Student: The starting design is a nanobody against a Tir chaperone (CesT) family protein from Gemmobacter. How does it sit?

Target: MTLEDLAQALTRAGFAGVELAPPLVYARGDGPSAPEFTATLADGVLLTQRFDVRAPEAALSDWKISQRGRLSIVNGETHLTLLVPEPDLALALPVWRGLMQAASKAAVSWRRGQRPLHGM

Nanobody: QVQLQESGGGLVQAGGSLRLSCAASGSFFRILIMGWYRQAPGKQRELLASITDGGSINYADSVKDRFTISRDNAKNTVYLQINSLKPEDTAVYYCNSEGTLPNGAIRRYWGQGTQVTVSS

A model of the two together, with the target as the first chain:
Amino acid sequence: MTLEDLAQALTRAGFAGVELAPPLVYARGDGPSAPEFTATLADGVLLTQRFDVRAPEAALSDWKISQRGRLSIVNGETHLTLLVPEPDLALALPVWRGLMQAASKAAVSWRRGQRPLHGM
Amino acid sequence: QVQLQESGGGLVQAGGSLRLSCAASGSFFRILIMGWYRQAPGKQRELLASITDGGSINYADSVKDRFTISRDNAKNTVYLQINSLKPEDTAVYYCNSEGTLPNGAIRRYWGQGTQVTVSS
Repeated sequence: MTLEDLAQALTRAGFAGVELAPPLVYARGDGPSAPEFTATLADGVLLTQRFDVRAPEAALSDWKISQRGRLSIVNGETHLTLLVPEPDLALALPVWRGLMQAASKAAVSWRRGQRPLHGM
Repeated sequence: QVQLQESGGGLVQAGGSLRLSCAASGSFFRILIMGWYRQAPGKQRELLASITDGGSINYADSVKDRFTISRDNAKNTVYLQINSLKPEDTAVYYCNSEGTLPNGAIRRYWGQGTQVTVSS
């Protein structure tokens, strides 16, 4: 599939703000203030949502045993990722939506007890 | 809820200069990166320059000696000084902002664009 095909699939699945910016496709979840995620082609479709906060180790461990996809730390950020075979994409997108909702809810607690990672 | 408004575009003769401005308004928790892109008719949108909240700057090779980005964090405003303009610089110039939501999730915002037209 091409990045254009990927962008069309995200649009058909109802994601907002779908924008092709090679090598990525940007999109948003539900609602007018929904956070952004990216999609790219990497031996399948790699879906990524970024959080500018470091999730605690317990959250990473709990995710691994209770949820699909992966929650990991990359350069001080928390990344939610799901790698999907291209034929499975349409069936995986509802799962991805649910994972983003779950991570967004969990992230409320990740900042508690932490200093901001970046000053303003 | 964040809005970006570009200004400063227009018609200019080759060799001339323009200063583009982009003001961010609305509710957001933190702006991490602001940047400028352009899109000429029939071409893909390209990144020209970006600046982080810490002041780190990146330029595309095509413009590095002619364009200067600067940022006023107090006003949430980014500027692009564009010098020695050429007809091939004719494009719509877009402001972009990347920031955090309350839970740390990342969100990108685009302005509506400002037209720059360079006559020979």

Tutor: Mostly through its CDR3 loop. Gly104 and Ile106 make backbone hydrogen bonds along the target's Glu36, Arg50 and Asp52, while Glu98 forms a salt bridge with that arginine. Framework residues Arg45 and Trp110 reach target Glu19. All structures and outcomes here are computed, with nothing measured in a lab. Each round mutates the best design so far, the parent.

Student: Round 1 changes Phe29 to Thr and Ala105 to Gly. Phe29 has no steady contact; Ala105 rests on target Pro35 and Phe51. Tell me if this compromises binding.

Tutor: It doesn't; predicted binding strengthens, and both mutations are kept. Thr29 grazes target Arg111, and Gly105 makes only light contact. Binder Thr100 gains a hydrogen bond to target Asp52, though Arg45 loses its salt bridge. Glycine may let the loop settle differently, but either mutation could be responsible.

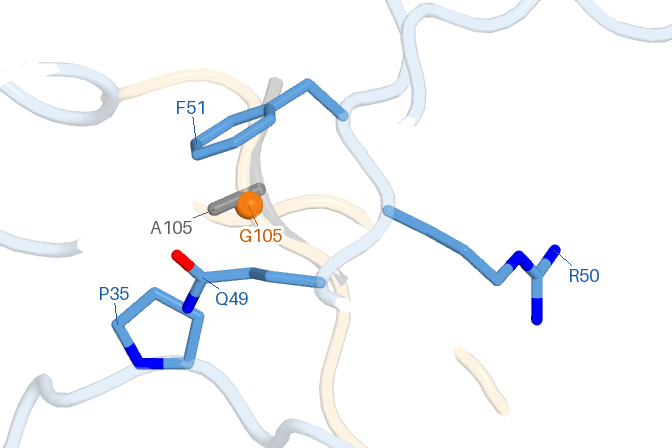
Ala105 to Gly, with the old residue gray, the new one orange, and target Pro35, Arg50 and Phe51 blue. These views use one predicted model apiece and draw its polar contacts as dashes; the text counts only contacts that most of the models share.

Student: Round 2 changes Asn58 to Lys, off the interface in CDR2, and Asn103 to Ser, where the loop brushes target Pro35, Phe51 and the helix around Val108. Does this undermine what the parent does well?

Tutor: No, it is predicted to build on it, and both carry forward. Lys58 makes no steady contact and Ser103 only skims the helix, so the contacts don't explain the gain.

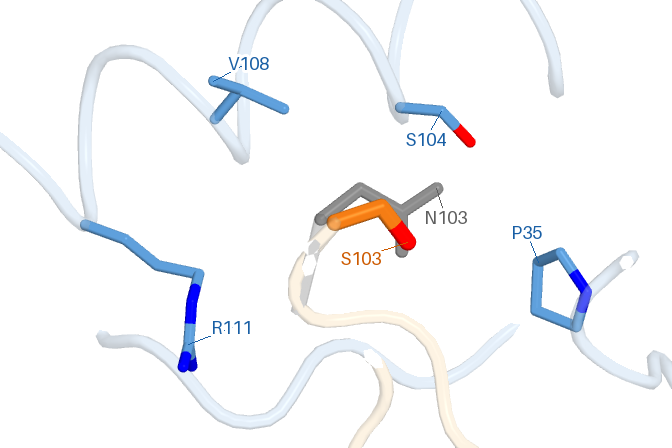
Asn103 to Ser near target Ser104, Val108 and Arg111.

Student: Round 3 changes Arg107 to Tyr. The arginine lies against target Arg28 and Glu36 and hydrogen-bonds to the backbone of Pro32 and Ala34. Which binds more tightly, variant or parent?

Tutor: The parent, by a wide predicted margin. The variant cannot be placed reliably. Tyrosine probably cannot reproduce arginine's bonds to that target loop.

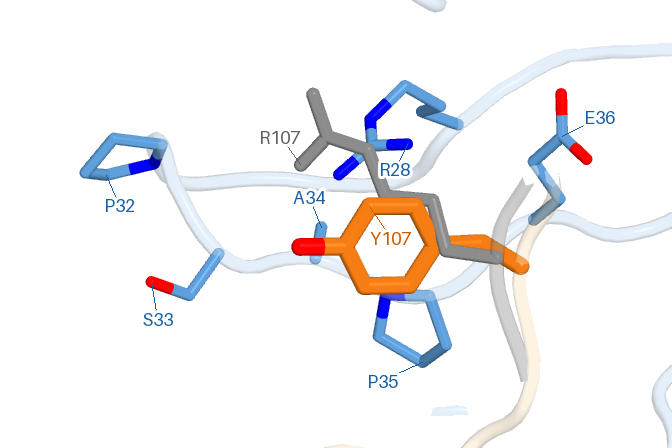
Arg107 to Tyr near target Arg28, Pro32 and Ala34.

Student: Round 4 changes Leu101 to Ala and Arg108 to Glu. Leu101 rests on target Pro35; Arg108 lies on target Tyr26 and forms salt bridges with Glu19 and Glu36. Does complementarity improve?

Tutor: No, predicted binding worsens greatly, with no dependable pose. The target's glutamates would likely repel Glu108, though trimming the leucine may also cost.

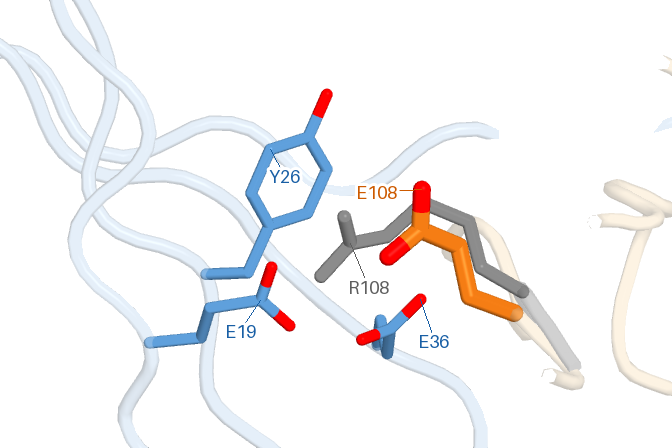
Arg108 to Glu, laid onto the parent's pose, near target Glu19, Tyr26 and Glu36.

Student: Round 5 changes Leu32 to Lys in CDR1 and Gly105 to Tyr. Leu32 grazes target Arg50, Asp52 and Glu77; Gly105 grazes Pro35, Arg50 and Phe51. Is binding compromised?

Tutor: Yes, severely, in the prediction. Lys32 forms salt bridges with target Asp52 and Glu77, and Tyr105 hydrogen-bonds to target Ser104. Yet Leu101 leaves target Pro35, and Ile106 loses its backbone bond to Glu36. The bulky ring may displace the loop, outweighing the added contacts.

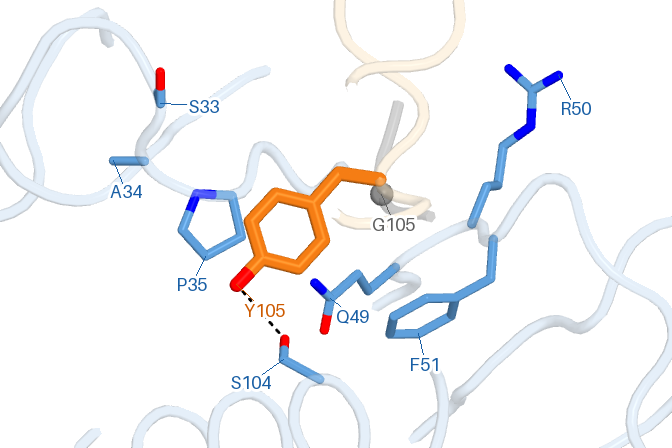
Gly105 to Tyr near target Pro35, Phe51 and Ser104.

Student: Round 6 pairs Thr100 to Pro with Arg107 to Tyr. Thr100 hydrogen-bonds to target Asp52, and Arg107 holds the target's Pro32 loop. Does this undermine the parent?

Tutor: Yes, predicted binding falls sharply, and no clear pose emerges. Proline lacks threonine's hydroxyl, but Tyr107 already does badly alone, so proline's share is unknown.

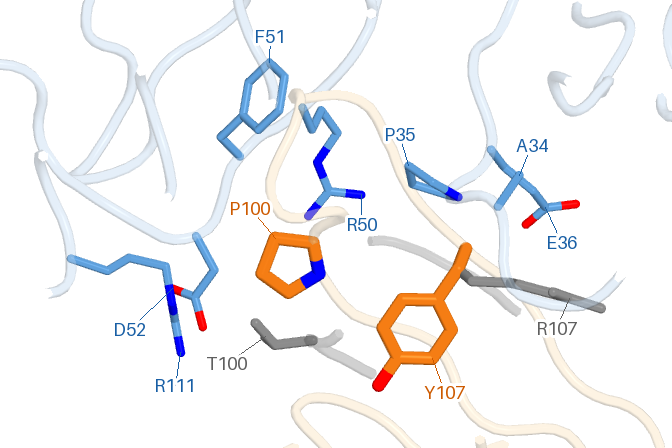
Thr100 to Pro and Arg107 to Tyr, laid onto the parent's pose, near target Ala34, Glu36 and Asp52.

Student: Round 7 changes Pro102 to Glu and Arg107 to Asp. Pro102's backbone bonds to target Arg111, and Arg107 sits beside the like-charged target Arg28. Which design binds more tightly?

Tutor: The parent is predicted to, by far; the variant's placement is uncertain. Acids might seem to suit those target arginines, but aspartate probably forfeits Arg107's hydrogen bonds.

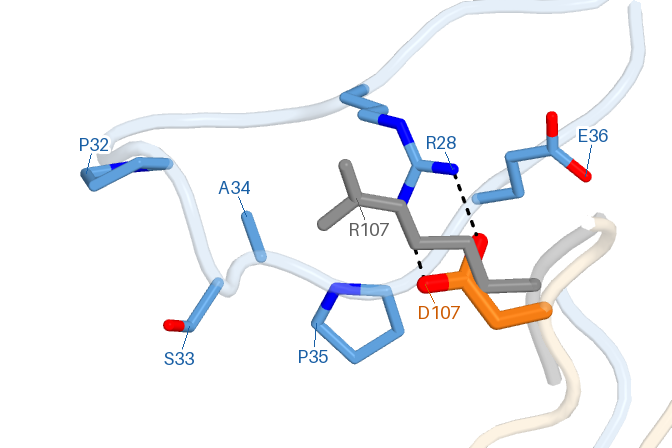
Arg107 to Asp near target Arg28, Pro32 and Ala34.

Student: Round 8 changes Thr100 to Asn and Leu101 to Ile, at the contacts with target Asp52 and Pro35. Is the fit better?

Tutor: No, modelled binding is much worse, without a trustworthy pose. Both mutations preserve the general chemistry, so exact shape may matter at one or both sites.

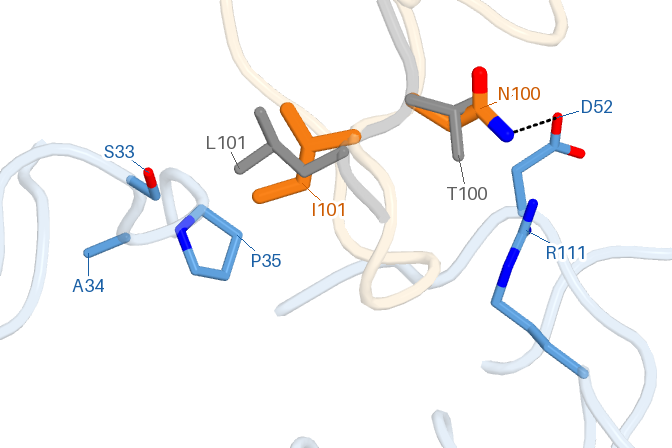
Thr100 to Asn and Leu101 to Ile near target Pro35 and Asp52.

Student: Round 9 changes Gly104 to Pro. The glycine bonds backbone to backbone with target Asp52. Tell me if binding suffers.

Tutor: It does, according to the prediction. Pro104 keeps that bond and adds packing on target Val53 and the helix, but Thr100 loses Asp52 and Leu101 loses Pro35. The rigid ring seems to pull these binder neighbours out of position.

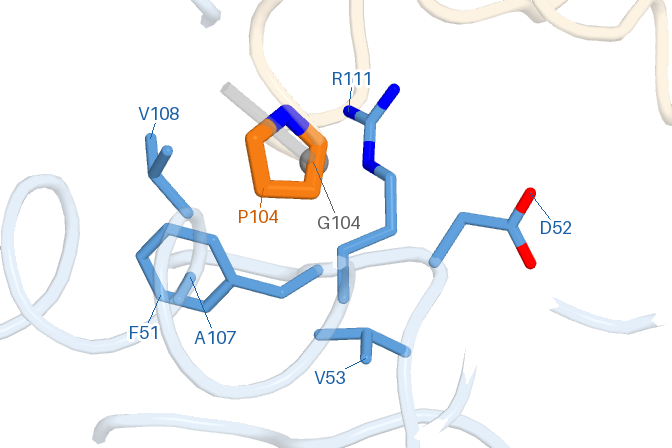
Gly104 to Pro near target Asp52, Val53 and Val108.

Student: Round 10 changes Leu101 to Ile and Gly105 to Leu, both at positions touching target Pro35. Does this undermine the parent's hold?

Tutor: Yes, the predicted loss is large, and the pose is unresolved. Crowding at 105 would fit the tyrosine result, although Ile101 could also be responsible.

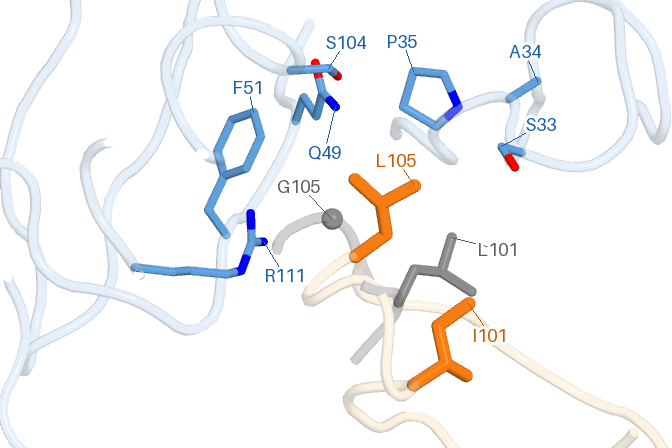
Leu101 to Ile and Gly105 to Leu near target Pro35 and Phe51.

Student: Round 11 changes Leu32 to Glu and Arg108 to Lys. Leu32 brushes target Asp52 and Glu77; Arg108 bridges target Glu19 and Glu36. Which binds more tightly?

Tutor: The parent is expected to, by a lot. The variant finds no convincing position. Glu32 may be repelled by the nearby acids, and lysine, though positive, may not span both glutamates.

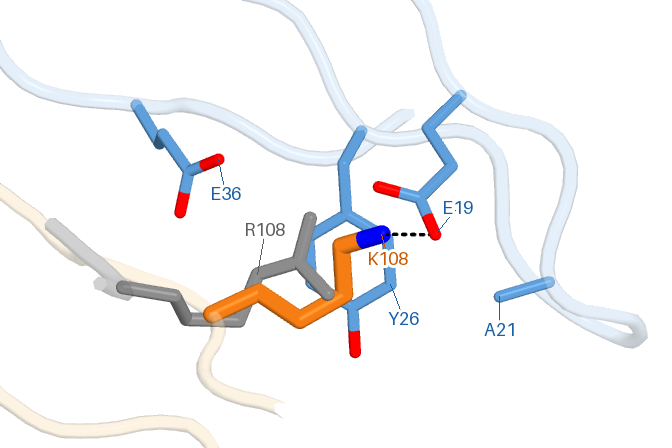
Arg108 to Lys near target Glu19, Tyr26 and Glu36.

Student: Round 12 changes Ile106 to Lys and Arg108 to Gly. Ile106 lies against target Arg50 and Asp52, and Arg108 holds the glutamate pair. Does complementarity improve?

Tutor: No, computed binding drops steeply, leaving no reliable arrangement. Glycine cannot form the salt bridges, and lysine may be unwelcome beside target Arg50.

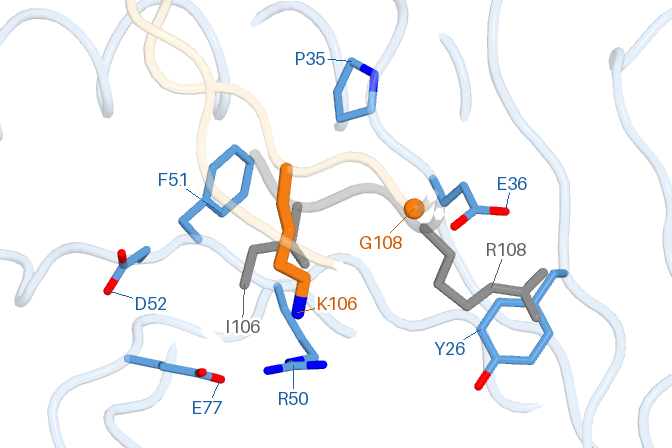
Ile106 to Lys and Arg108 to Gly, laid onto the parent's pose, near target Tyr26, Glu36 and Arg50.

Student: Round 13 changes Gly99 to Val, at a CDR3 position without steady target contact. Does that compromise binding?

Tutor: No, it strengthens predicted binding, and this becomes the parent. Val99 has no steady contact either, but Arg107 now also rests on target Pro35. Valine may stiffen the loop in a useful shape.

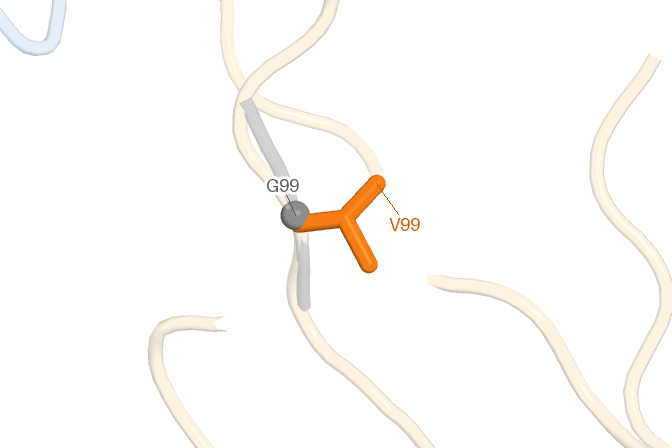
Gly99 to Val, with no target residue close enough to draw.

Student: Round 14 changes Leu101 to Lys and Ser103 to Asp. Leu101 covers target Pro35, and Ser103 skims the target helix. Does this undermine the parent?

Tutor: Yes, predicted binding weakens. Lys101 only grazes target Arg111, and Asp103's contacts stay light. Arg107 trades its bonds to target Pro32 and Ala34 for one to Ser33, and Thr29 loses a bond to Arg111. Losing leucine's packing may shift the loop.

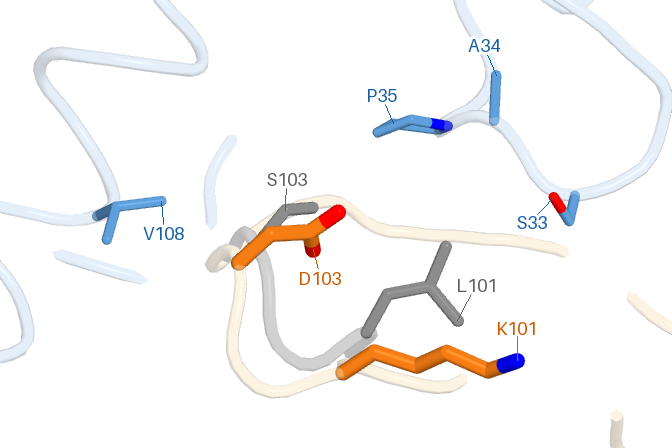
Leu101 to Lys and Ser103 to Asp near target Pro35 and Val108.

Student: Round 15 changes Glu98 to Asp, at the salt bridge with target Arg50, and Ser103 to Thr, at the light helix contact. Which binds more tightly?

Tutor: The prediction strongly favors the parent. Asp98 keeps the salt bridge and Thr103 still brushes the helix, so the contacts leave this drop unexplained.

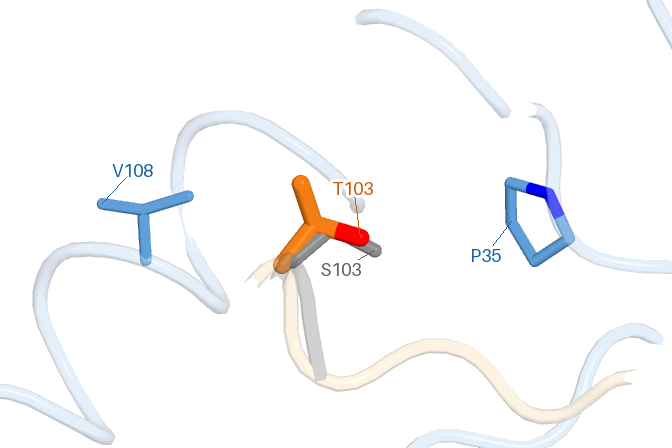
Ser103 to Thr near target Pro35 and Val108.

Student: Round 16 changes Arg107 to Ile, replacing the residue bonded to target Pro32 and Ala34. Does the fit improve?

Tutor: No, predicted binding is far worse. Ile107 lies against target Arg28, Ser33 and Glu36 without those bonds, and Thr29 loses its bond to target Arg111. Packing apparently cannot replace arginine's hydrogen bonding.

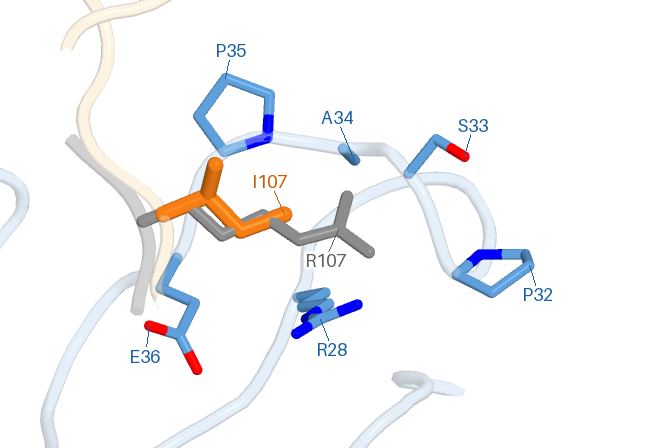
Arg107 to Ile near target Arg28, Ser33 and Glu36.

Student: Round 17 changes Leu101 to Ile, over target Pro35, and Ile106 to Ser, over target Arg50 and Asp52. Tell me if binding is compromised.

Tutor: Yes, heavily, in the model, and the pose is uncertain. Serine is probably too small to supply Ile106's packing, but Ile101 again clouds the cause.

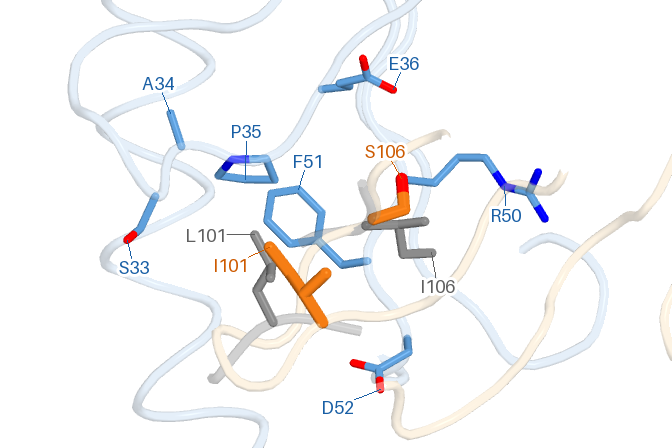
Leu101 to Ile and Ile106 to Ser near target Pro35, Arg50 and Asp52.

Student: Round 18 changes Leu101 to Gly and Arg108 to Leu, at the contacts with target Pro35 and the glutamate pair. Does this undermine the parent?

Tutor: Yes, expected binding is much weaker, with no credible placement. Glycine has no side chain to pack and leucine has no charge, so both contacts probably suffer.

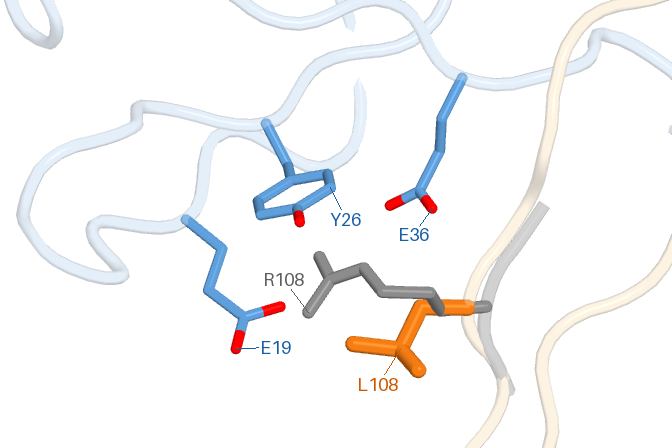
Arg108 to Leu, laid onto the parent's pose, near target Glu19, Tyr26 and Glu36.

Student: Round 19 changes Gly105 to Leu and Arg108 to Gln. Gly105 brushes target Pro35 and Phe51; Arg108 pairs with the same glutamates. Which binds more tightly?

Tutor: The parent, by a large computed margin. The variant has no well-defined pose. Added bulk at 105, lost charge at 108, or both could explain it.

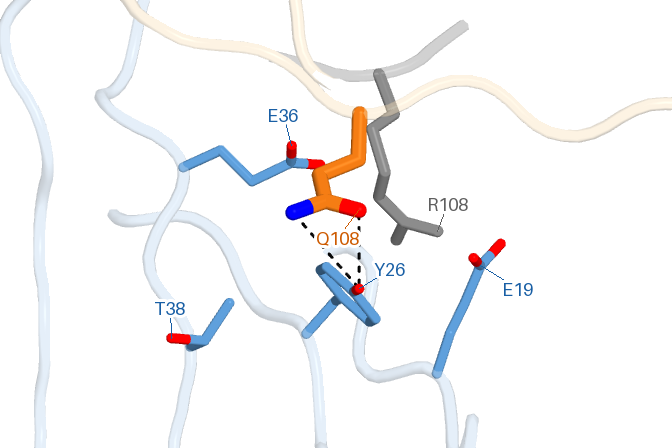
Arg108 to Gln near target Glu19, Tyr26 and Glu36.

Student: Which design is best overall?

Tutor: The one from round 13, carrying Phe29 to Thr, Asn58 to Lys, Gly99 to Val, Asn103 to Ser and Ala105 to Gly. Its interface is confidently modelled, and its predicted binding is far better than the starting design's.

Final design: QVQLQESGGGLVQAGGSLRLSCAASGSFTRILIMGWYRQAPGKQRELLASITDGGSIKYADSVKDRFTISRDNAKNTVYLQINSLKPEDTAVYYCNSEVTLPSGGIRRYWGQGTQVTVSS

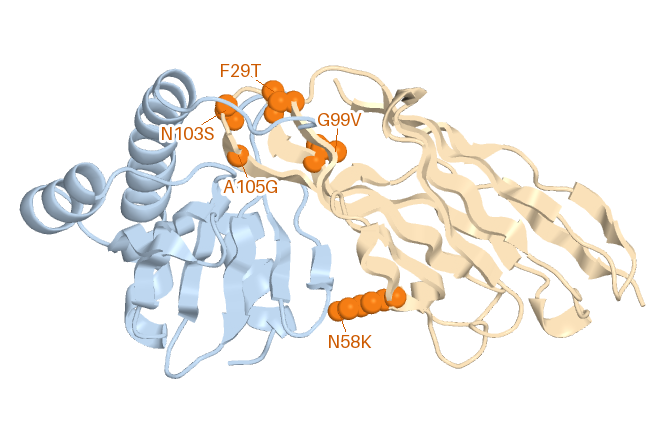
The final complex, with the target pale blue, the binder pale orange and the side chains that differ from the start as orange spheres.

Student: So what does this target want from a binder?

Tutor: The predictions favor a CDR3 whose backbone bonds to target Asp52 and Glu36 through Gly104 and Ile106. They favor arginine at 107 for the backbone of target Pro32 and Ala34, and arginine at 108 for target Glu19 and Glu36. Nonpolar Leu101 and Ile106 supply packing. Glu98 pairs with target Arg50, Thr100 and Arg30 engage target Asp52, and Thr29 bonds to target Arg111.

They also favor glycine at 104 and 105 and valine at 99, probably for loop shape. They disfavor replacing either CDR3 arginine, putting proline at 104 or bulk at 105, and even mild changes around 98, 100 and 101. Only positions 99, 104 and 107 are tested alone, so the rest is less certain. New contacts bring no predicted benefit here when they displace the loop's existing ones.